The target is a lysozyme inhibitor of the LprI family, from Xanthomonadales.

Target sequence: MDTAIGDTEIEECASQDLSRADSALDLTYKATLATLDKMTSDGDKGAAEAKEQLIAAQRKWDDFRKSDCDVVFYLNVEGSIRIPETMKCMANHADHRRQQLQHLFD

Starting nanobody, numbered sequentially along the chain: QVQLVESGGGLAQAGGSLRLSCAASGRTFKYYDMAWFRQPPGKEREFVAAGEWIGGSTYYADSVKGRFTISRDNAKNTVYLQMNSLKPEDTAVYYCAAGWSPDVRDEEWYDYWGQGTQVTVSS

Predicted complex (target, then binder):
């Protein structure tokens, strides 16, 4: 939240930060899927199944992120910052997931 | 500014179909739970359908399950309600809402609301 000074502006900044984090994760995720596709084409025997498991894992990760950040939501449920703080939690999770995927082939 | 605007309401005959649209502007609602509520004449506003943004789970009131379908198009920042097999009891003002809701059926958690669109179903 780089420039927020009121509740509406705080939420807008949090939304933009989440959008940036999710977009960066999406790029990394798609690059990871493309790498697994190329490995399949090159004859890697496990890459097709690894791709299926990654797609499933990413969906479960999305579900986990929501539940984990629901804790932040309820901790702030009575306040005007319940949405921005929850979005910040979601963005932090997206950044961490992106880092995990970036290291998948290490 | 942030706005939700419903459209697609009108008059239908029993057994007919209508498709409601809720166009959002001023912010992407990709990261929000989106819902439809309705207020029948002389009654309290009631839950119709909701879609969670994470996981894409959808929820329906028992009275509309199997007949109505909520969907969203994040590229257009728009939420839809496809209403099939319409009944006279579906007559109401339909409202689009957005929020982050611990219980998607509870209107208390929706912070953004449209002005509503009238749906009238004749027998």
């Amino acid at each position: 939240m780089d420039t927020a000074i009121g509740d509406t502006e705080i939420e807008e900044c949090a939304s933009q930060d989440l959008s940036r984090a999710d977009s960066a994760l999406d790029l990394t995720y798609k690059a990871t899927l493309a790498t697994l596709d190329k490995m399949t084409s090159d004859g890697d025997k496990g890459a097709a199944e690894a791709k299926e498991q990654l797609i499933a894992a990413q969906r479960k990760w999305d579900d986990f992120r929501k539940s984990d950040c629901d804790v932040v939501f309820y901790l702030n449920v009575e306040g005007s910052i319940r949405i921005p703080e929850t979005m910040k939690c979601m963005a932090n999770h997206a950044d961490h997931r992106r880092q995990q995927l970036q290291h998948l082939f290490d | 500014q942030v706005q939700l605007v419903e459209s697609g309401g009108g008059l239908a005959q029993a057994g007919g179909s209508l498709r409601l649209s809720c166009a959002a502007s001023g912010r992407t609602f990709k990261y929000y739970d989106m819902a439809w509520f309705r207020q029948p004449p002389g009654k309290e506003r009631e839950f119709v359908a909701a879609g969670e943004w994470i996981g894409g789970s959808t929820y329906y009131a028992d009275s509309v399950k199997g007949r109505f379908t909520i969907s969203r198009d994040n590229a257009k920042n728009t939420v839809y309600l496809q209403m099939n097999s319409l009944k006279p009891e579906d007559t109401a003002v339909y409202y689009c809402a957005a929020g982050w809701s611990p219980d998607v059926r509870d209107e208390e958690w929706y912070d953004y609301w449209g002005q509503g669109t009238q749906v009238t179903v004749s027998s």

All structures and binding effects here come from computation rather than measurement.

Q: What does D111I do in the nanobody's CDR3 loop?

A: It is expected to hurt badly. The binder's D111 forms a salt bridge with the target's R82, and isoleucine has no charge to offer in its place. The variant cannot be placed reliably on the target, so the missing charge pair is only a plausible explanation. The starting sequence remains the working design.

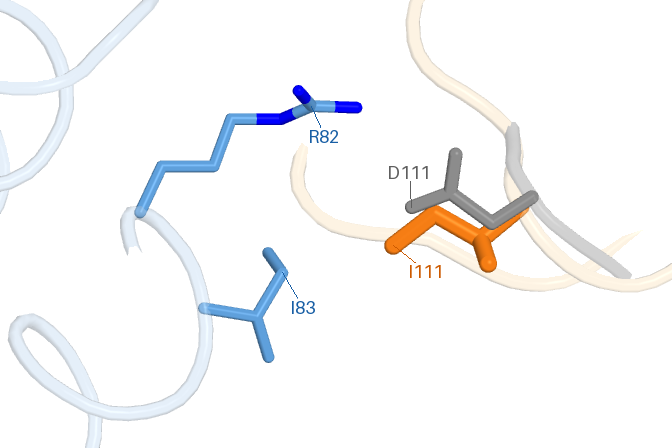
D111I beside target R82 and I83, with the old side chain in gray, the new one in orange and the target's residues in blue. Each close-up shows one of several predicted models, with close polar atoms joined by dashes; the text follows the consensus of the predictions, so the two can differ.

Q: How does I54F fare in CDR2?

A: This swap is expected to help a great deal. Isoleucine rests against the target's K66 and M90, while phenylalanine keeps K66, leaves M90 and reaches D62 and D63. Even charged residues have carbon atoms to pack against, and a broad ring probably covers them better. Elsewhere, binder W53 gains target K66 and binder R27 gains target S15, while binder Y31 loses target S19. I54F enters the working design.

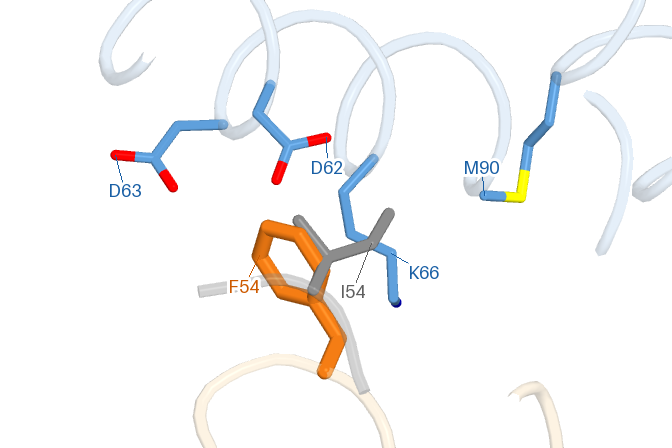
I54F with target residues D62, D63, K66 and M90.

Q: What happens when E108R reverses a charge in CDR3?

A: Predicted binding hardly moves. Neither glutamate nor arginine makes lasting contact with the target, which may be why the sign of the charge matters so little. Binder Y31 regains target S19 without apparent benefit, and E108 stays.

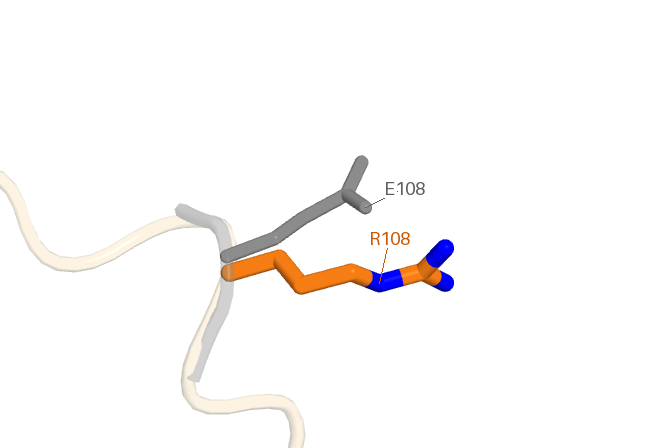
E108R, with no target residue near enough to be drawn.

Q: What about Y32R in CDR1?

A: It is expected to hurt considerably. Tyrosine hydrogen-bonds to the target's E11 and lies against M87. Arginine makes a salt bridge with E11 and touches I83 instead, while the binder's Y112 loses its own hydrogen bond to E11. The new charge pair seems a poor trade for the ring and the original bonding arrangement, so Y32 is kept.

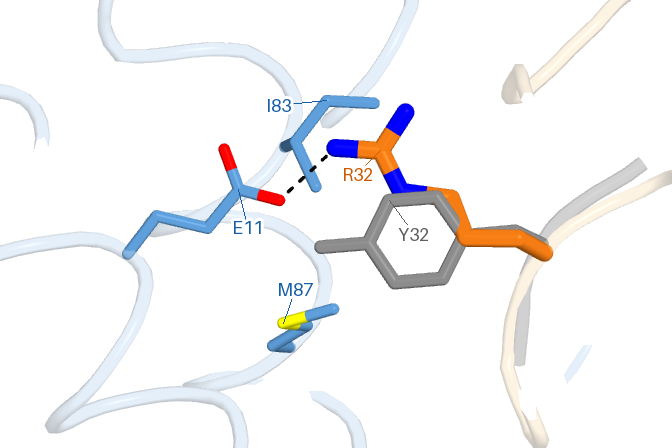
Y32R next to target E11, I83 and M87.

Q: How does the CDR2 swap F54L compare with the working design?

A: Leucine is expected to hurt a lot. It still meets the target's D62 and K66 but no longer reaches D63. Both side chains are hydrophobic, which suggests that the size and flat shape of phenylalanine matter on this patch. F54 stays.

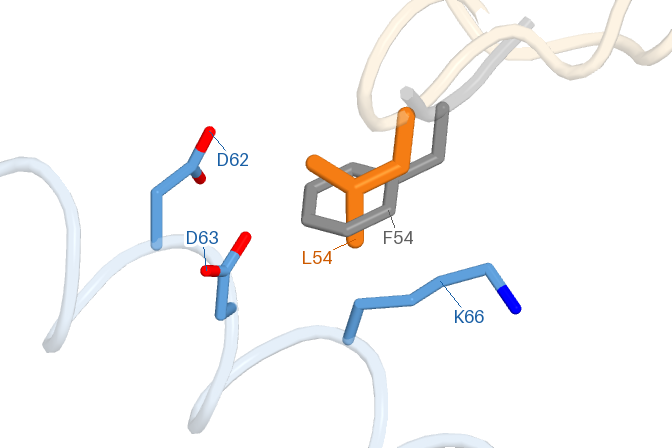
F54L alongside target D62, D63 and K66.

Q: What is the effect of Y32F, which removes a hydroxyl from CDR1?

A: This small swap is expected to hurt greatly. The ring still lies against the target's M87 and adds I83, but it cannot hydrogen-bond to E11. Taken with the arginine variant, this suggests that the position needs both a ring and a polar tip. The working design keeps tyrosine.

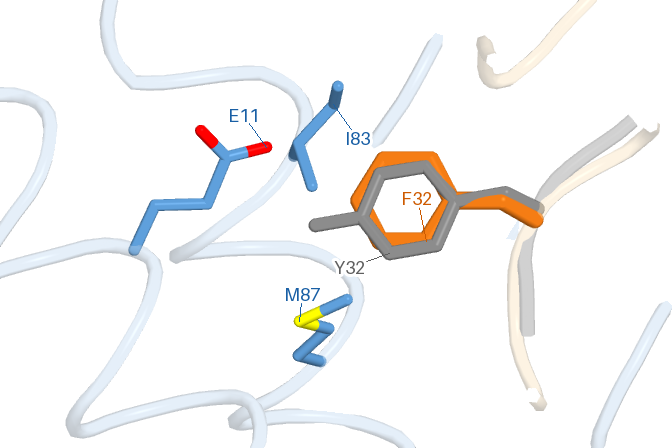
Y32F with the target's E11, I83 and M87.

Q: What comes of W109L in CDR3?

A: It is expected to help. In the working design, tryptophan leans on the target's V77 and R82, whereas leucine settles against F73, a natural partner for a compact nonpolar side chain.

Other contacts shift too. The binder's Y31, Y32 and W100 pick up the target's S19, I83 and K66 respectively, while binder R27 leaves S15 and W100 leaves M87. The benefit may therefore come partly from how the whole binder sits. W109L is carried forward with I54F.

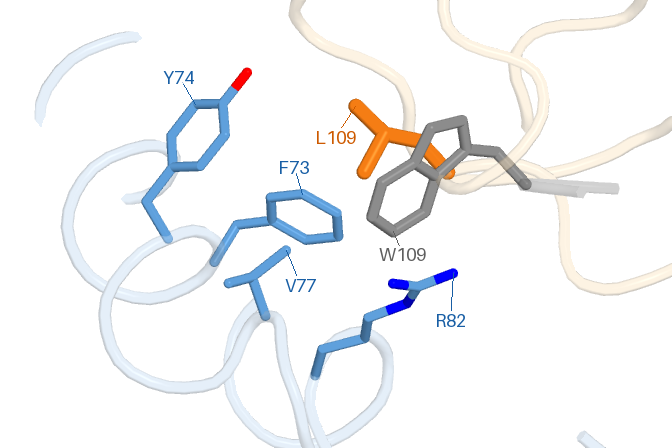
W109L among target residues F73, Y74, V77 and R82.

Q: What does E108R do with leucine now next door?

A: It is expected to make no real difference. The binder's E108 now hydrogen-bonds to the target's R82, but through its backbone, and arginine preserves that bond. A main-chain contact can survive a change of side chain, which fits the neutral result. The swap is not adopted.

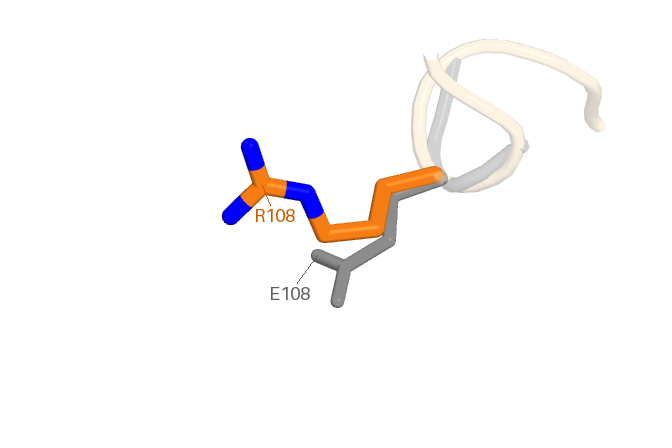
E108R on the binder, with no target residue within drawing range.

Q: How does L109M play out in CDR3?

A: Methionine is expected to hurt. It keeps the contact with the target's F73 and adds V77, so the contacts alone do not explain the result. One possibility is that its longer, more flexible chain costs more to hold still. L109 stays.

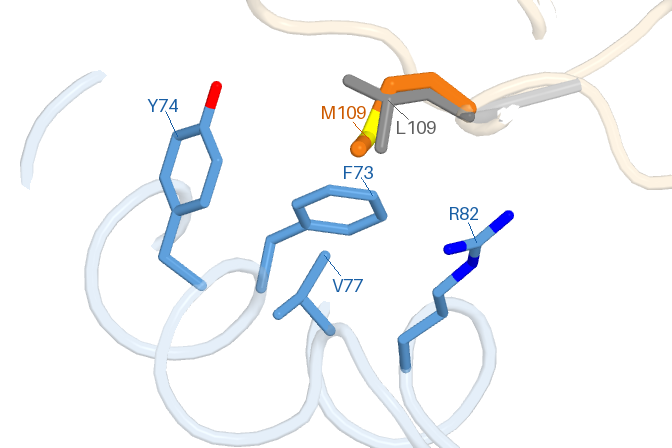
L109M near target F73, Y74, V77 and R82.

Q: What if F54Y adds a hydroxyl to the CDR2 ring?

A: The addition is expected to hurt. Tyrosine retains the packing against the target's D62, D63 and K66, and forms hydrogen bonds to the backbones of D62 and D63 and to the D63 side chain. Meanwhile, binder R27 loses touch with target E12. Polar groups must shed water to pair up, and the new bonds may not repay that cost. Phenylalanine is retained.

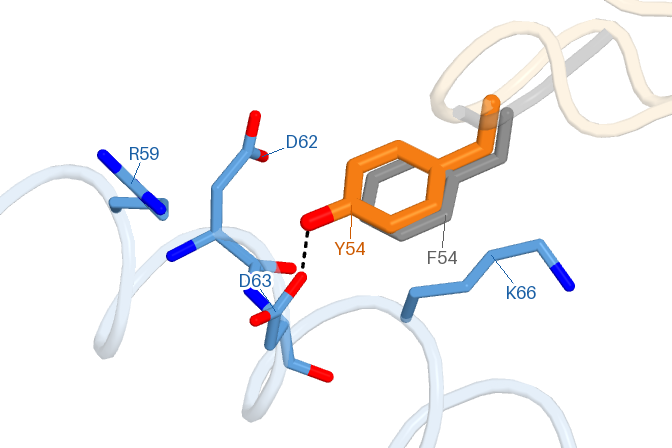
F54Y with target residues R59, D62, D63 and K66.

Q: How does the design respond to W100Y in CDR3?

A: This variant is expected to hurt binding. Tryptophan spans the target's K66, F73, I83, T86 and M90 and hydrogen-bonds to D70. Tyrosine keeps most of that, adding a hydrogen bond to K66 and packing against D70, but it loses M90. The larger double ring probably fills this mostly nonpolar site better, and W100 stays.

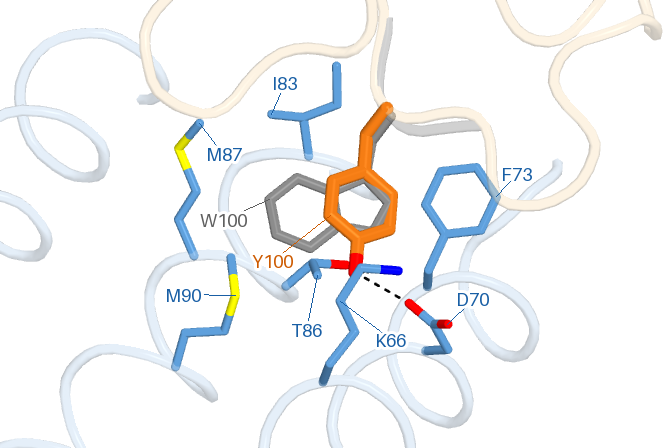
W100Y amid target K66, D70, F73, I83, T86, M87 and M90.

Q: What does F54L do now that the working design carries L109?

A: Again it is expected to hurt badly. Leucine holds the target's D62 and K66 but gives up D63, and the binder's neighboring W53 loses K66. Farther off, binder R27 loses target E12 and binder D111 gains target I83. The CDR3 change does not appear to lessen the need for F54, which is kept.

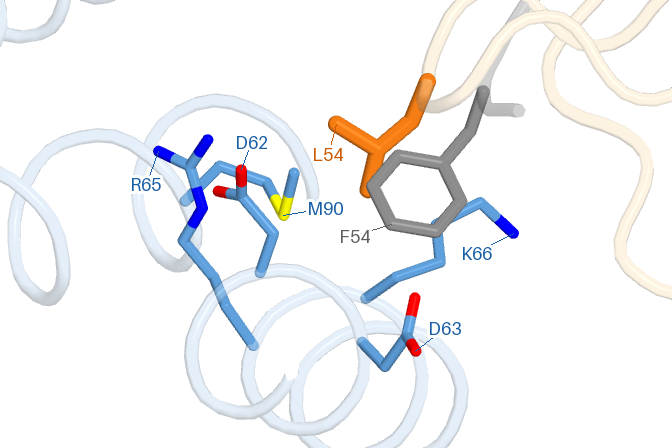
F54L beside target D62, D63, R65, K66 and M90.

Q: Where does Y32Q in CDR1 leave the design?

A: Glutamine is expected to hurt severely. Tyrosine hydrogen-bonds to the target's E11 and rests on I83 and M87, while glutamine only grazes them. Binder R27 also loses a hydrogen bond to the backbone of target T8. An amide can form hydrogen bonds, but it apparently lacks the reach and surface needed here. Y32 remains.

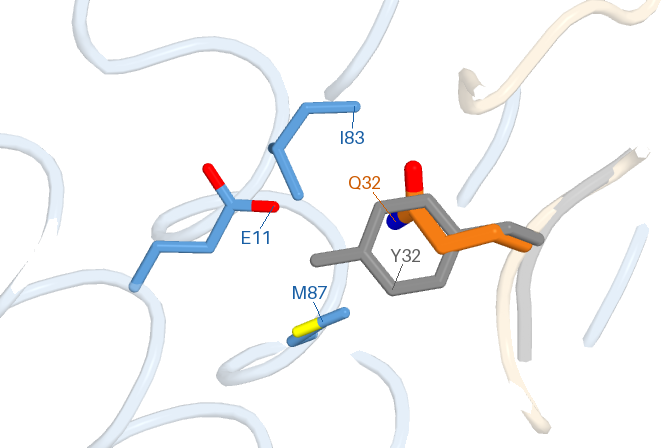
Y32Q alongside target E11, I83 and M87.

Q: What follows from F54N in CDR2?

A: It is expected to hurt a great deal. Where phenylalanine covers the target's D62, D63 and K66, the small, polar asparagine merely brushes D62. Target I83 also loses contact with binder W100, though it gains binder D111. Losing the ring's packing is the likeliest cause, and the swap is dropped.

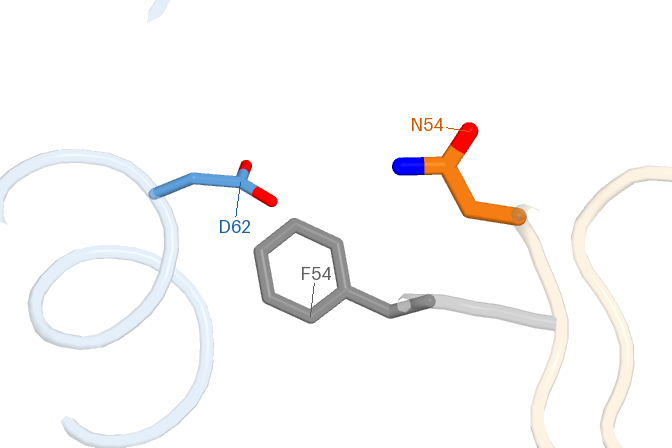
F54N near target D62, with the old binder laid onto the new pose.

Q: How about S101A in CDR3?

A: Alanine is expected to help. Neither it nor serine keeps up any contact with the target, so the effect looks indirect. The adjacent binder residue, W100, regains the target's M87, which suggests that removing the hydroxyl lets the loop seat its tryptophan better. S101A joins I54F and W109L in the working design.

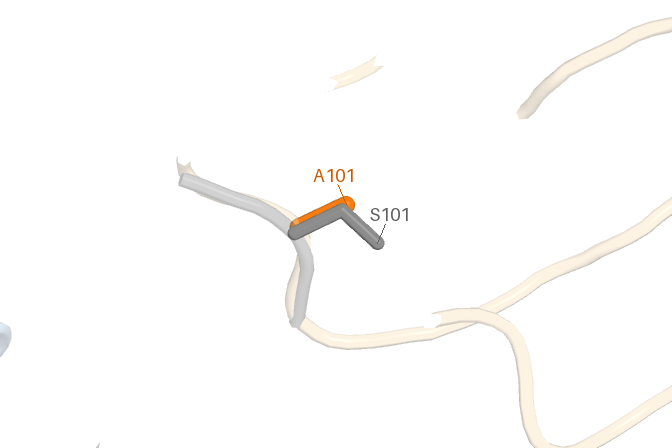
S101A, with no target residue close enough to appear.

Q: What does Y112N do at the end of CDR3?

A: It is expected to hurt. Tyrosine both lies against the target's E11 and hydrogen-bonds to it, while the shorter asparagine finds no stable partner. Binder Y32 picks up some packing against E11, but binder R27 loses its bond to the backbone of target T8. Reach seems to matter here, and Y112 is kept.

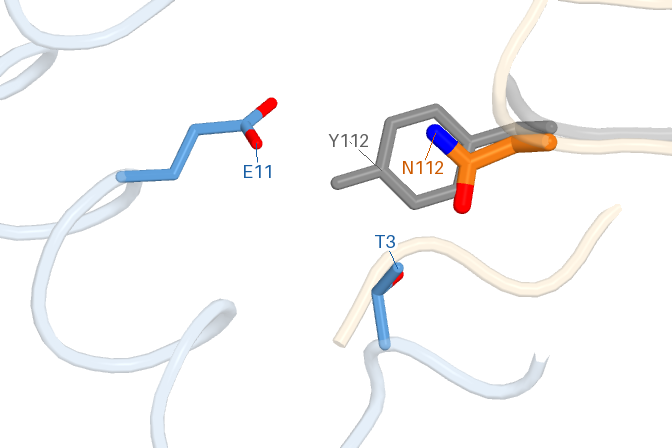
Y112N with target residues T3 and E11.

Q: How does F54L fare with A101 in place?

A: The swap is still expected to hurt, though less sharply than before. Leucine again touches the target's D62 and K66 and misses D63, with no contacts changing elsewhere. The contacts do not say why the penalty is milder. F54 stays.

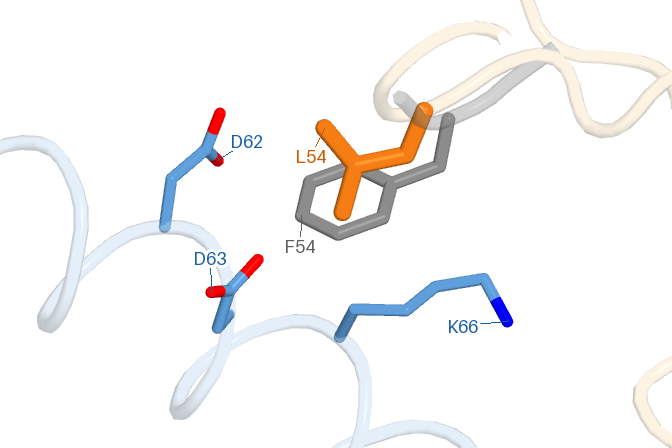
F54L next to the target's D62, D63 and K66.

Q: What happens when D103N removes a negative charge from CDR3?

A: It is expected neither to help nor to hurt appreciably. Aspartate and asparagine are similar in shape, and both only skim the target's Y74, so the charge seems to contribute little at this edge of the interface. The working design keeps D103.

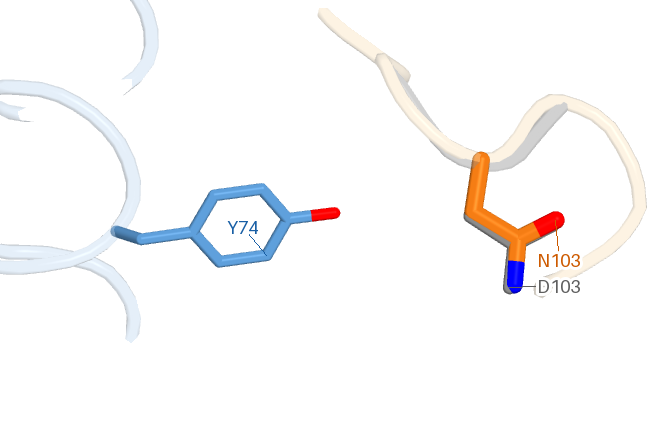
D103N beside target Y74.

Q: What is the effect of F54N in the design carrying A101?

A: It is expected to hurt heavily. Asparagine now hydrogen-bonds to the target's D62, but the ring's packing against D62, D63 and K66 is gone. Binder W100 also loses target M87, while binder Y31 gains packing against target D22. The polar bond appears to be no substitute for the ring, so F54 is retained.

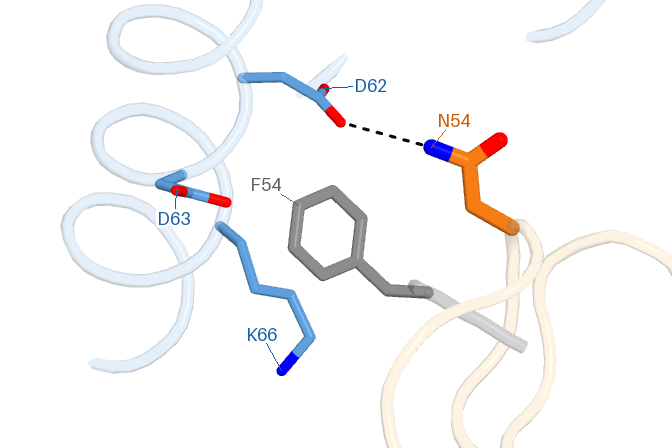
F54N with target D62, D63 and K66.

The best design overall is I54F/S101A/W109L. It is predicted to bind far better than the starting nanobody, and its interface is modelled with confidence.

Final sequence: QVQLVESGGGLAQAGGSLRLSCAASGRTFKYYDMAWFRQPPGKEREFVAAGEWFGGSTYYADSVKGRFTISRDNAKNTVYLQMNSLKPEDTAVYYCAAGWAPDVRDEELYDYWGQGTQVTVSS

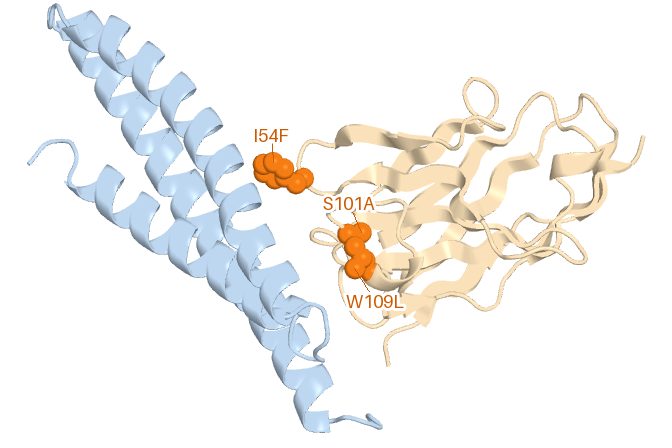
The final complex, with the target in pale blue, the binder in pale orange and the side chains that differ from the start as orange spheres.

On this largely helical face of the target, the predictions favor aromatic side chains supported by well-placed polar contacts. Binder position 54 does best with phenylalanine across the target's D62, D63 and K66, ahead of isoleucine, leucine, asparagine and even tyrosine. Position 100 favors tryptophan over tyrosine for the target patch around F73, I83, M87 and M90, with a hydrogen bond to D70. Nearby in the binder, alanine is preferred to serine at 101, and leucine to tryptophan or methionine at 109, facing target F73.

Around the target's E11, the predictions favor keeping the binder's Y32 and Y112, each with a ring and a hydrogen-bonding tip. They also favor the acidic D111 opposite target R82. The binder's R27, Y31, W53 and P102 make contacts too, including a salt bridge from R27 to E11, but no variant tests them. The charge changes tried at 103 and 108 make little predicted difference.

The swaps to avoid are those that shrink or remove the rings at 32, 54, 100 and 112, strip the hydroxyl from Y32, or trade D111 for a hydrophobic residue. An extra hydrogen bond or salt bridge is not enough reason for a swap either: Y32R, F54Y and W100Y each gain polar contacts, and each is expected to hurt.